The starting design is a 92-residue helical minibinder, modelled against a PadR N-terminal domain-containing transcription regulator from the Terrabacteria group. Every structure and binding outcome here comes from prediction, and none has been measured.

Target sequence: MEQKMNEDWVSQIKRGTLEYVVLLLIRNKDRYGYDLIQTLDDFSMLRTKENTVYPLLRRLLKNEYLEAYWQNMGEGIPARKYYKITKSGKMYLSQLEKDWEILVNDISSLKERE

Starting binder: NIIEKILEKVKELKKEVPKVKKSKDSGDSEEKAEKILKVIEEIKKEIIKLFKKLAKNEDEDDDEAEDKKEMLRDLMARLADLMKELDELLDN

The binder meets the target mainly through helix 3. At one end, its Asp63 and Asp67 form salt bridges with target Arg58. In the middle, binder Asp74 hydrogen-bonds to target Tyr54 and the backbone of Tyr34, flanked by the binder's Glu70, Met71 and Leu75. Farther along, binder Met76, Ala77 and Ala80 rest against a target loop bearing Met73, Ile77 and Pro78.

All mutations are in the binder. Each candidate is built from, and compared with, the best design so far, called the incumbent.

## Candidate 1: position 81

Asp81 to Glu is predicted to improve binding. The aspartate, late in helix 3, only grazes target Met73 and Arg80. With one more methylene, glutamate packs against Met73 and forms a salt bridge with Arg80, so the gain plausibly comes from closing a gap at this edge of the interface. Glu81 is carried forward.

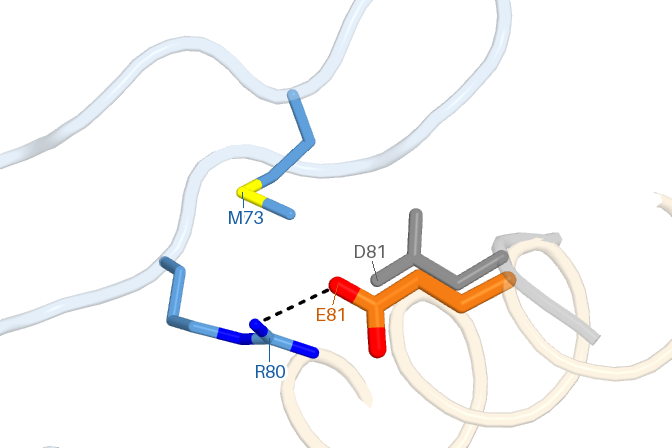
Asp81 to Glu beside target Met73 and Arg80, with the old side chain in gray, the new one in orange and target residues in blue. The close-ups each come from a single predicted structure, whose polar contacts are dashed; the text counts only contacts that most of the models share.

## Candidate 2: positions 43 and 74

With Ile43 to Leu and Asp74 to Glu, predicted affinity is lower. Leu43, in helix 2, makes fuller contact with target Tyr34. Glu74 keeps the aspartate's hydrogen bonds and adds one to the backbone of target Gly33, but binder Glu70 and Ala77 lose their packing against target Lys81 and Met73, respectively. The longer acid may displace helix 3 a little, though either mutation could be responsible. Neither is kept.

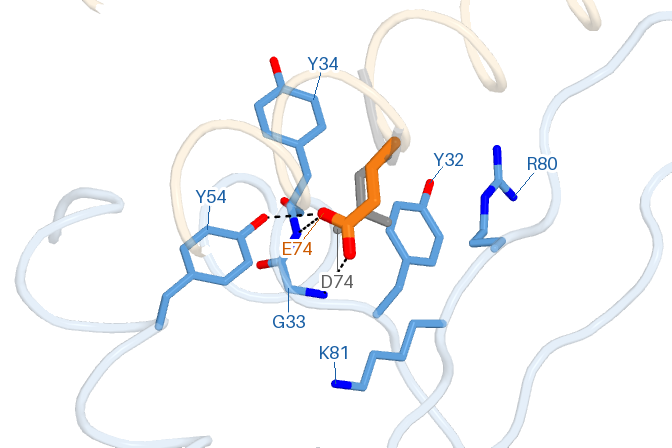
Asp74 to Glu among target Tyr32, Gly33, Tyr34 and Tyr54.

## Candidate 3: positions 76 and 80

Met76 to Arg together with Ala80 to Leu is predicted to diminish binding. Methionine lies against target Pro78, which arginine hardly reaches. Leu80 contacts Pro78 as well as Ile77, while binder Ala77 parts from target Met73. This nonpolar loop may be a poor partner for a charge, or may have little room for added bulk. The incumbent stands.

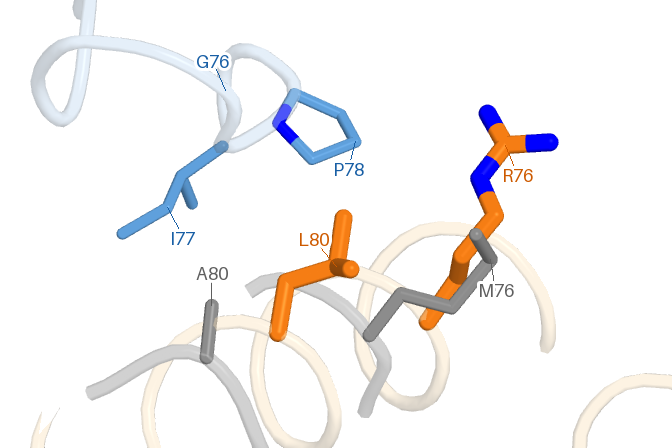
Met76 to Arg and Ala80 to Leu near target Ile77 and Pro78.

## Candidate 4: positions 74 and 77

Combining Asp74 to Met with Ala77 to Glu is predicted to impair binding severely. The binder cannot be placed reliably, so its new contacts are unknown. Methionine cannot reproduce the carboxylate's hydrogen bonds to target Tyr34 and Tyr54, and glutamate brings a charge to where alanine met target Met73. Either could contribute, and both are dropped.

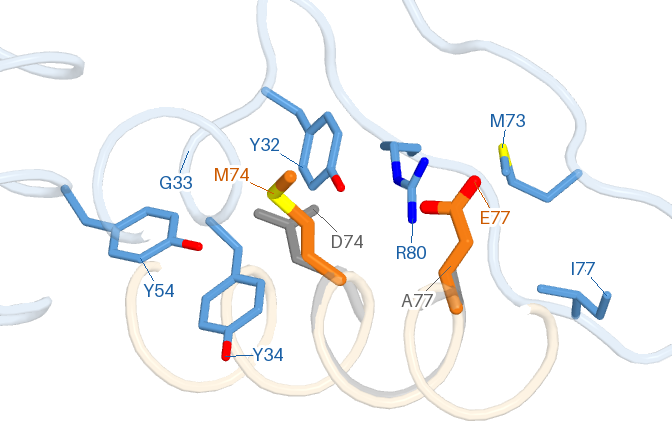
Asp74 to Met and Ala77 to Glu, laid onto the incumbent's pose, with target Tyr34, Tyr54 and Met73.

## Candidate 5: position 8

Glu8 to Asp leaves predicted affinity about the same. Neither acid makes a lasting contact with the target from this spot in helix 1, so shortening the side chain presumably gives up nothing. The incumbent keeps Glu8.

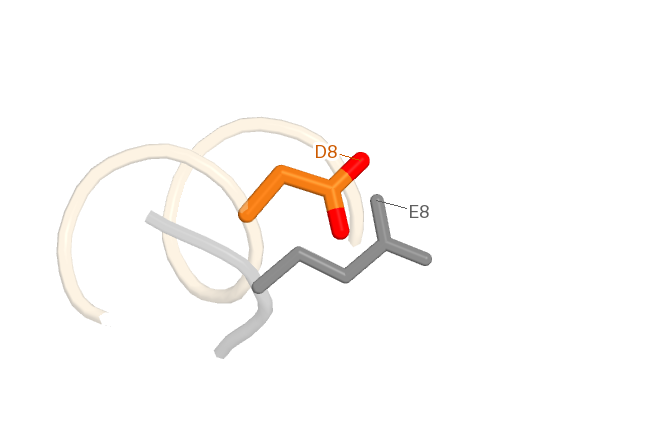
Glu8 to Asp, with no target residue near enough to be drawn.

## Candidate 6: position 67

Asp67 to Phe is predicted to impair binding. The aspartate packs against target Tyr54 and pairs with Arg58. The ring touches both, and Pro55 too, but cannot form a salt bridge, and binder Asp63 and Glu70 each lose some packing. Charge pairing appears to be worth more here than extra nonpolar surface, and Asp67 stays.

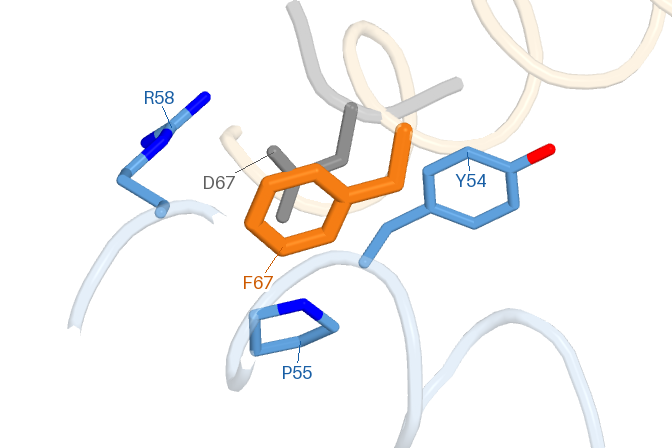
Asp67 to Phe beside target Tyr54, Pro55 and Arg58.

## Candidate 7: positions 67 and 74

After Asp67 to Gln and Asp74 to Thr, predicted affinity is far lower. No trustworthy arrangement of the complex emerges. Both replacements are polar but neutral, which suggests that polarity alone cannot replace the salt bridge to target Arg58 and the hydrogen bonds around Tyr34 when both acids go at once. The candidate is set aside.

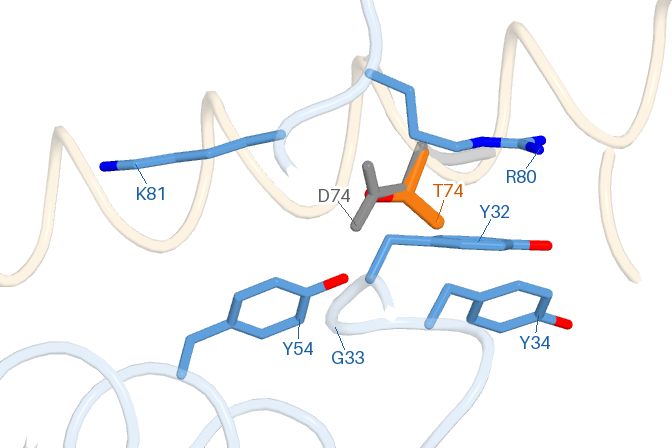
Asp74 to Thr, laid onto the incumbent's pose, among target Tyr32, Gly33, Tyr34 and Tyr54.

## Candidate 8: positions 53 and 67

Lys53 to Arg with Asp67 to Ser is predicted to diminish binding. In helix 2, Lys53 only brushes target Glu50, and arginine finds no stable partner. Ser67 sits against target Tyr54 and Pro55 but gives up the Arg58 salt bridge. That loss, shared with Phe67, is the likelier cause, although the pair does not isolate it. Neither mutation goes forward.

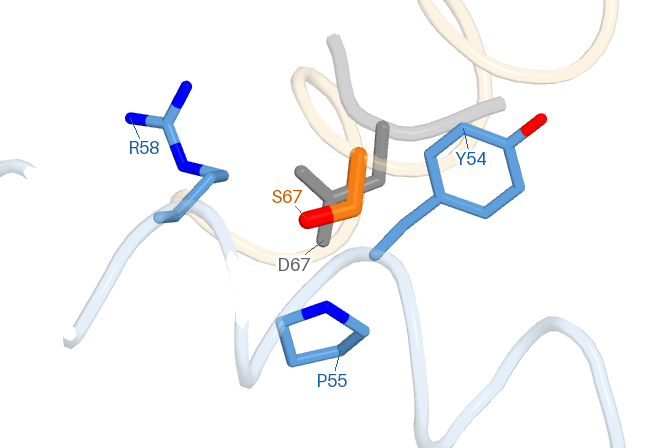
Asp67 to Ser beside target Tyr54, Pro55 and Arg58.

## Candidate 9: positions 74 and 78

Asp74 to Phe plus Arg78 to Ser gives a much lower predicted affinity. The modelled placement is too uncertain for contacts to be read. In the incumbent, Arg78 merely skims target Tyr32, Tyr34 and Arg80, whereas Asp74 makes central hydrogen bonds that a phenyl ring cannot. Suspicion therefore falls mainly on position 74. The incumbent is unchanged.

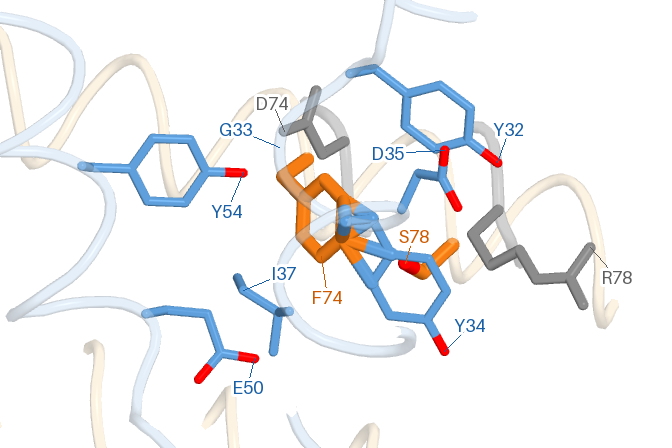
Asp74 to Phe and Arg78 to Ser with target Tyr32, Tyr34, Glu50 and Tyr54.

## Candidate 10: positions 78 and 81

Arg78 to Gln and Glu81 to Asp together make little difference to predicted binding. Gln78 gains hydrogen bonds to target Tyr32 and Arg80, while the return to Asp81 forfeits the Arg80 salt bridge and the Met73 contact. A gain at one position may offset a loss at the other. The incumbent remains.

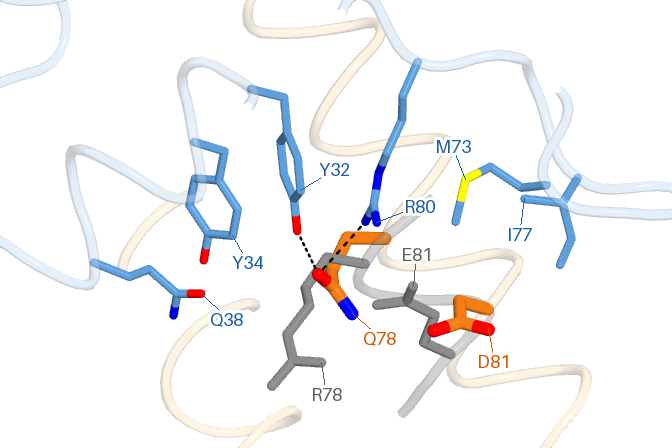
Arg78 to Gln and Glu81 to Asp near target Tyr32, Met73, Ile77 and Arg80.

## Candidate 11: positions 76 and 78

Met76 to Ile with Arg78 to Ser is predicted to boost binding. Isoleucine preserves the nonpolar contact with target Pro78. Serine settles against target Tyr34 and hydrogen-bonds to Arg80, and removing the binder's arginine may also ease repulsion from that residue. The credit cannot be divided between the two.

Helix 1 also engages, with Ile3, Glu4 and Leu7 meeting target Glu50, Lys49 and Tyr34, respectively. Those contacts arise in candidates 3 and 10 too, so they are unlikely to explain the gain alone. Ile76 and Ser78 join Glu81 in the incumbent.

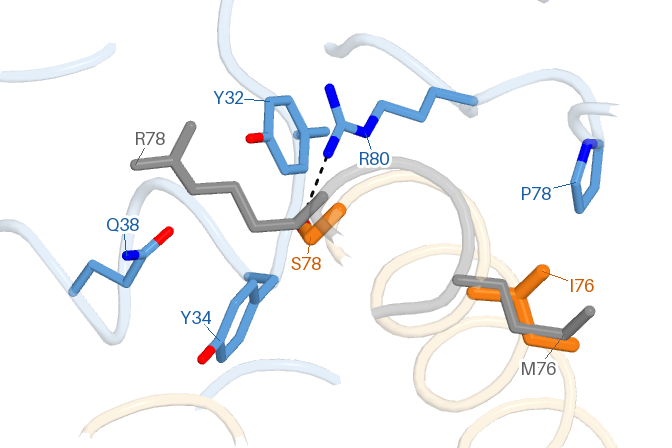
Met76 to Ile and Arg78 to Ser with target Tyr34, Pro78 and Arg80.

## Candidate 12: positions 67 and 74

Asp67 to Gly and Asp74 to Gly are together predicted to diminish binding sharply. The prediction settles on no dependable pose. The side chains that engage target Arg58, Tyr34 and Tyr54 from these positions are gone, and two flexible glycines may also destabilize helix 3. Both aspartates are retained.

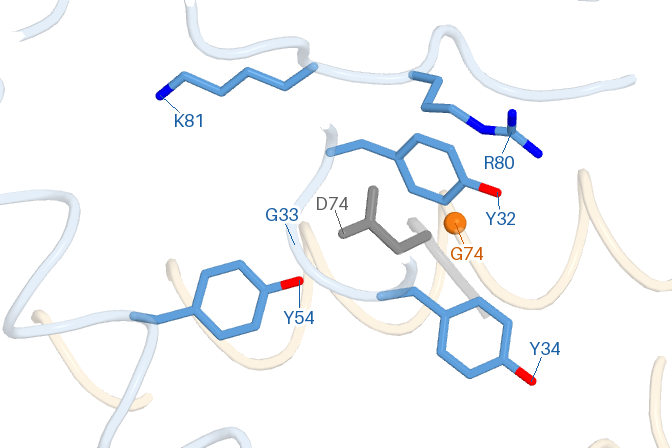
Asp74 to Gly among target Tyr32, Gly33, Tyr34 and Tyr54.

## Candidate 13: position 74

For Asp74 to Tyr alone, predicted affinity is lower. Tyrosine packs against target Tyr34, Ile37, Glu50 and Tyr54 and hydrogen-bonds to Glu50, but the aspartate's hydrogen bonds disappear. The binder shifts, and helix 1 loses contacts. This single mutation shows that position 74 matters in its own right, probably because a short carboxylate fits where a large ring forces a rearrangement. Asp74 stays.

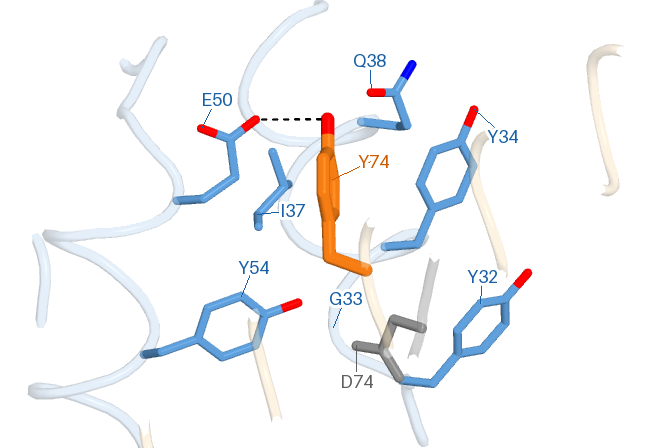
Asp74 to Tyr with target Tyr34, Ile37, Glu50 and Tyr54.

## Candidate 14: position 11

Lys11 to Ala has no clear effect on predicted affinity. The lysine in helix 1 forms a salt bridge with target Asp41, whereas alanine only grazes Tyr34. Peripheral salt bridges often contribute little because water competes for both charges, which may be the case here. Lys11 is kept.

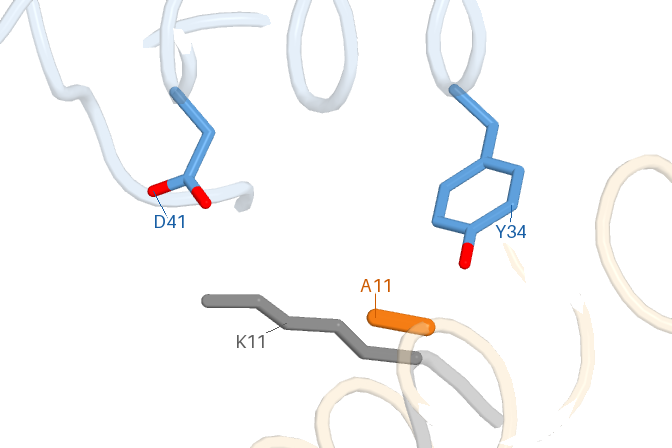
Lys11 to Ala near target Tyr34 and Asp41.

## Candidate 15: position 4

With Glu4 to Ser, predicted binding is essentially unchanged. A salt bridge to target Lys49 gives way to a hydrogen bond with Glu50. The two may be of similar value, or this tip of helix 1 may matter little. The mutation is not adopted.

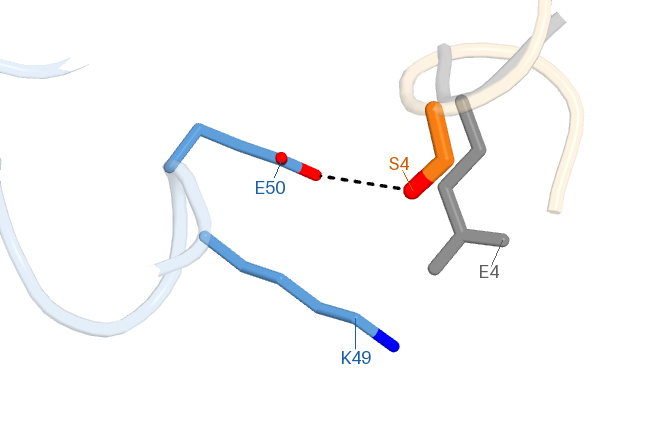
Glu4 to Ser beside target Lys49 and Glu50.

## Candidate 16: position 81

Glu81 to Ile leaves predicted affinity roughly level. The salt bridge to target Arg80 is replaced by packing against Ile77, and binder Ser78 loses its packing with target Tyr34. Read alongside candidate 1, this suggests that position 81 benefits from a firm contact, whether ionic or nonpolar. Glu81 remains.

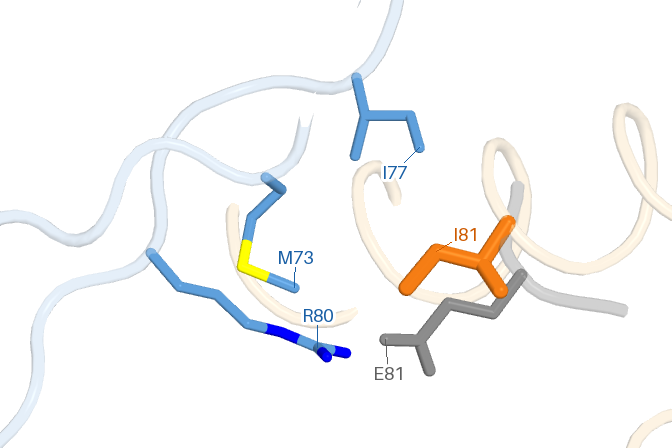
Glu81 to Ile near target Met73, Ile77 and Arg80.

## Candidate 17: positions 71 and 77

Met71 to Leu with Ala77 to Gly is predicted to improve binding. Leucine lies against target Glu50 and Tyr54, as methionine does. Alanine's packing against target Arg80 fades to glancing contacts with Met73, Ile77 and Arg80, and binder Asp67 and Arg73 lose touch with target Pro55 and Trp70, respectively. The contacts do not explain the gain, and neither mutation is tested alone. Both are carried forward.

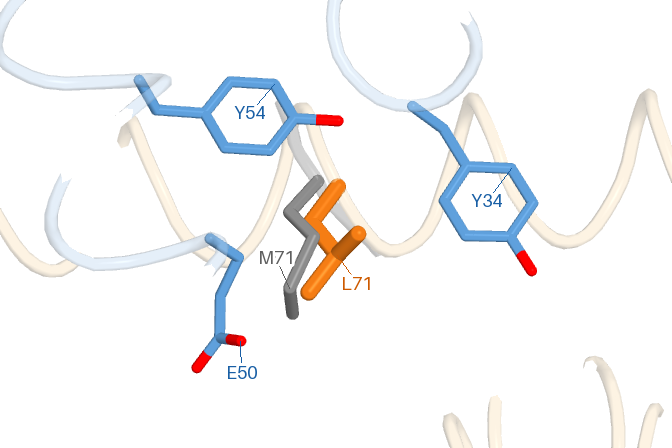
Met71 to Leu with target Tyr34, Glu50 and Tyr54.

## The resulting design

Candidate 17 is the best design overall, carrying Met71 to Leu, Met76 to Ile, Ala77 to Gly, Arg78 to Ser and Asp81 to Glu, all in helix 3. Its predicted affinity is far higher than the starting design's, and its interface is modelled with confidence.

Final binder: NIIEKILEKVKELKKEVPKVKKSKDSGDSEEKAEKILKVIEEIKKEIIKLFKKLAKNEDEDDDEAEDKKELLRDLIGSLAELMKELDELLDN

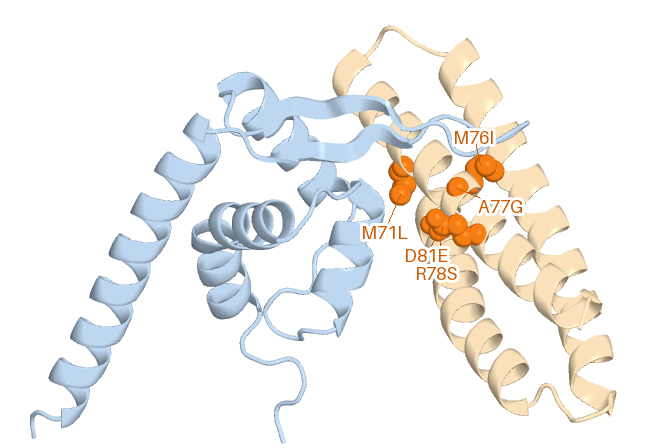
The whole final complex, with the target in pale blue, the binder in pale orange and side chains that differ from the start as orange spheres.

## What this target wants

The predictions favor a helix that presents acids at precise points. Asp74 appears to be the anchor, hydrogen-bonding to target Tyr54 and to the backbone of Gly33 and Tyr34 at the start of a helix, a classic site for a carboxylate. Binder Asp67, accompanied by Asp63, pairs with target Arg58. Binder Glu70 hydrogen-bonds to target Tyr83, though its importance is untested.

Around these acids, the favored design has nonpolar side chains at binder positions 71, 75 and 76, small ones at 77 and 80, and a small polar one at 78. The evidence here is looser, since 75 is never varied and the others change only in pairs. Position 81 does about equally well with glutamate or isoleucine, and positions 4, 8 and 11 tolerate the mutations tried.

Above all, the predictions argue against replacing Asp74 or removing the charge at 67, since every candidate that does so fares worse, even when it gains other contacts. They also discourage adding charge and bulk together opposite the target's Ile77 and Pro78.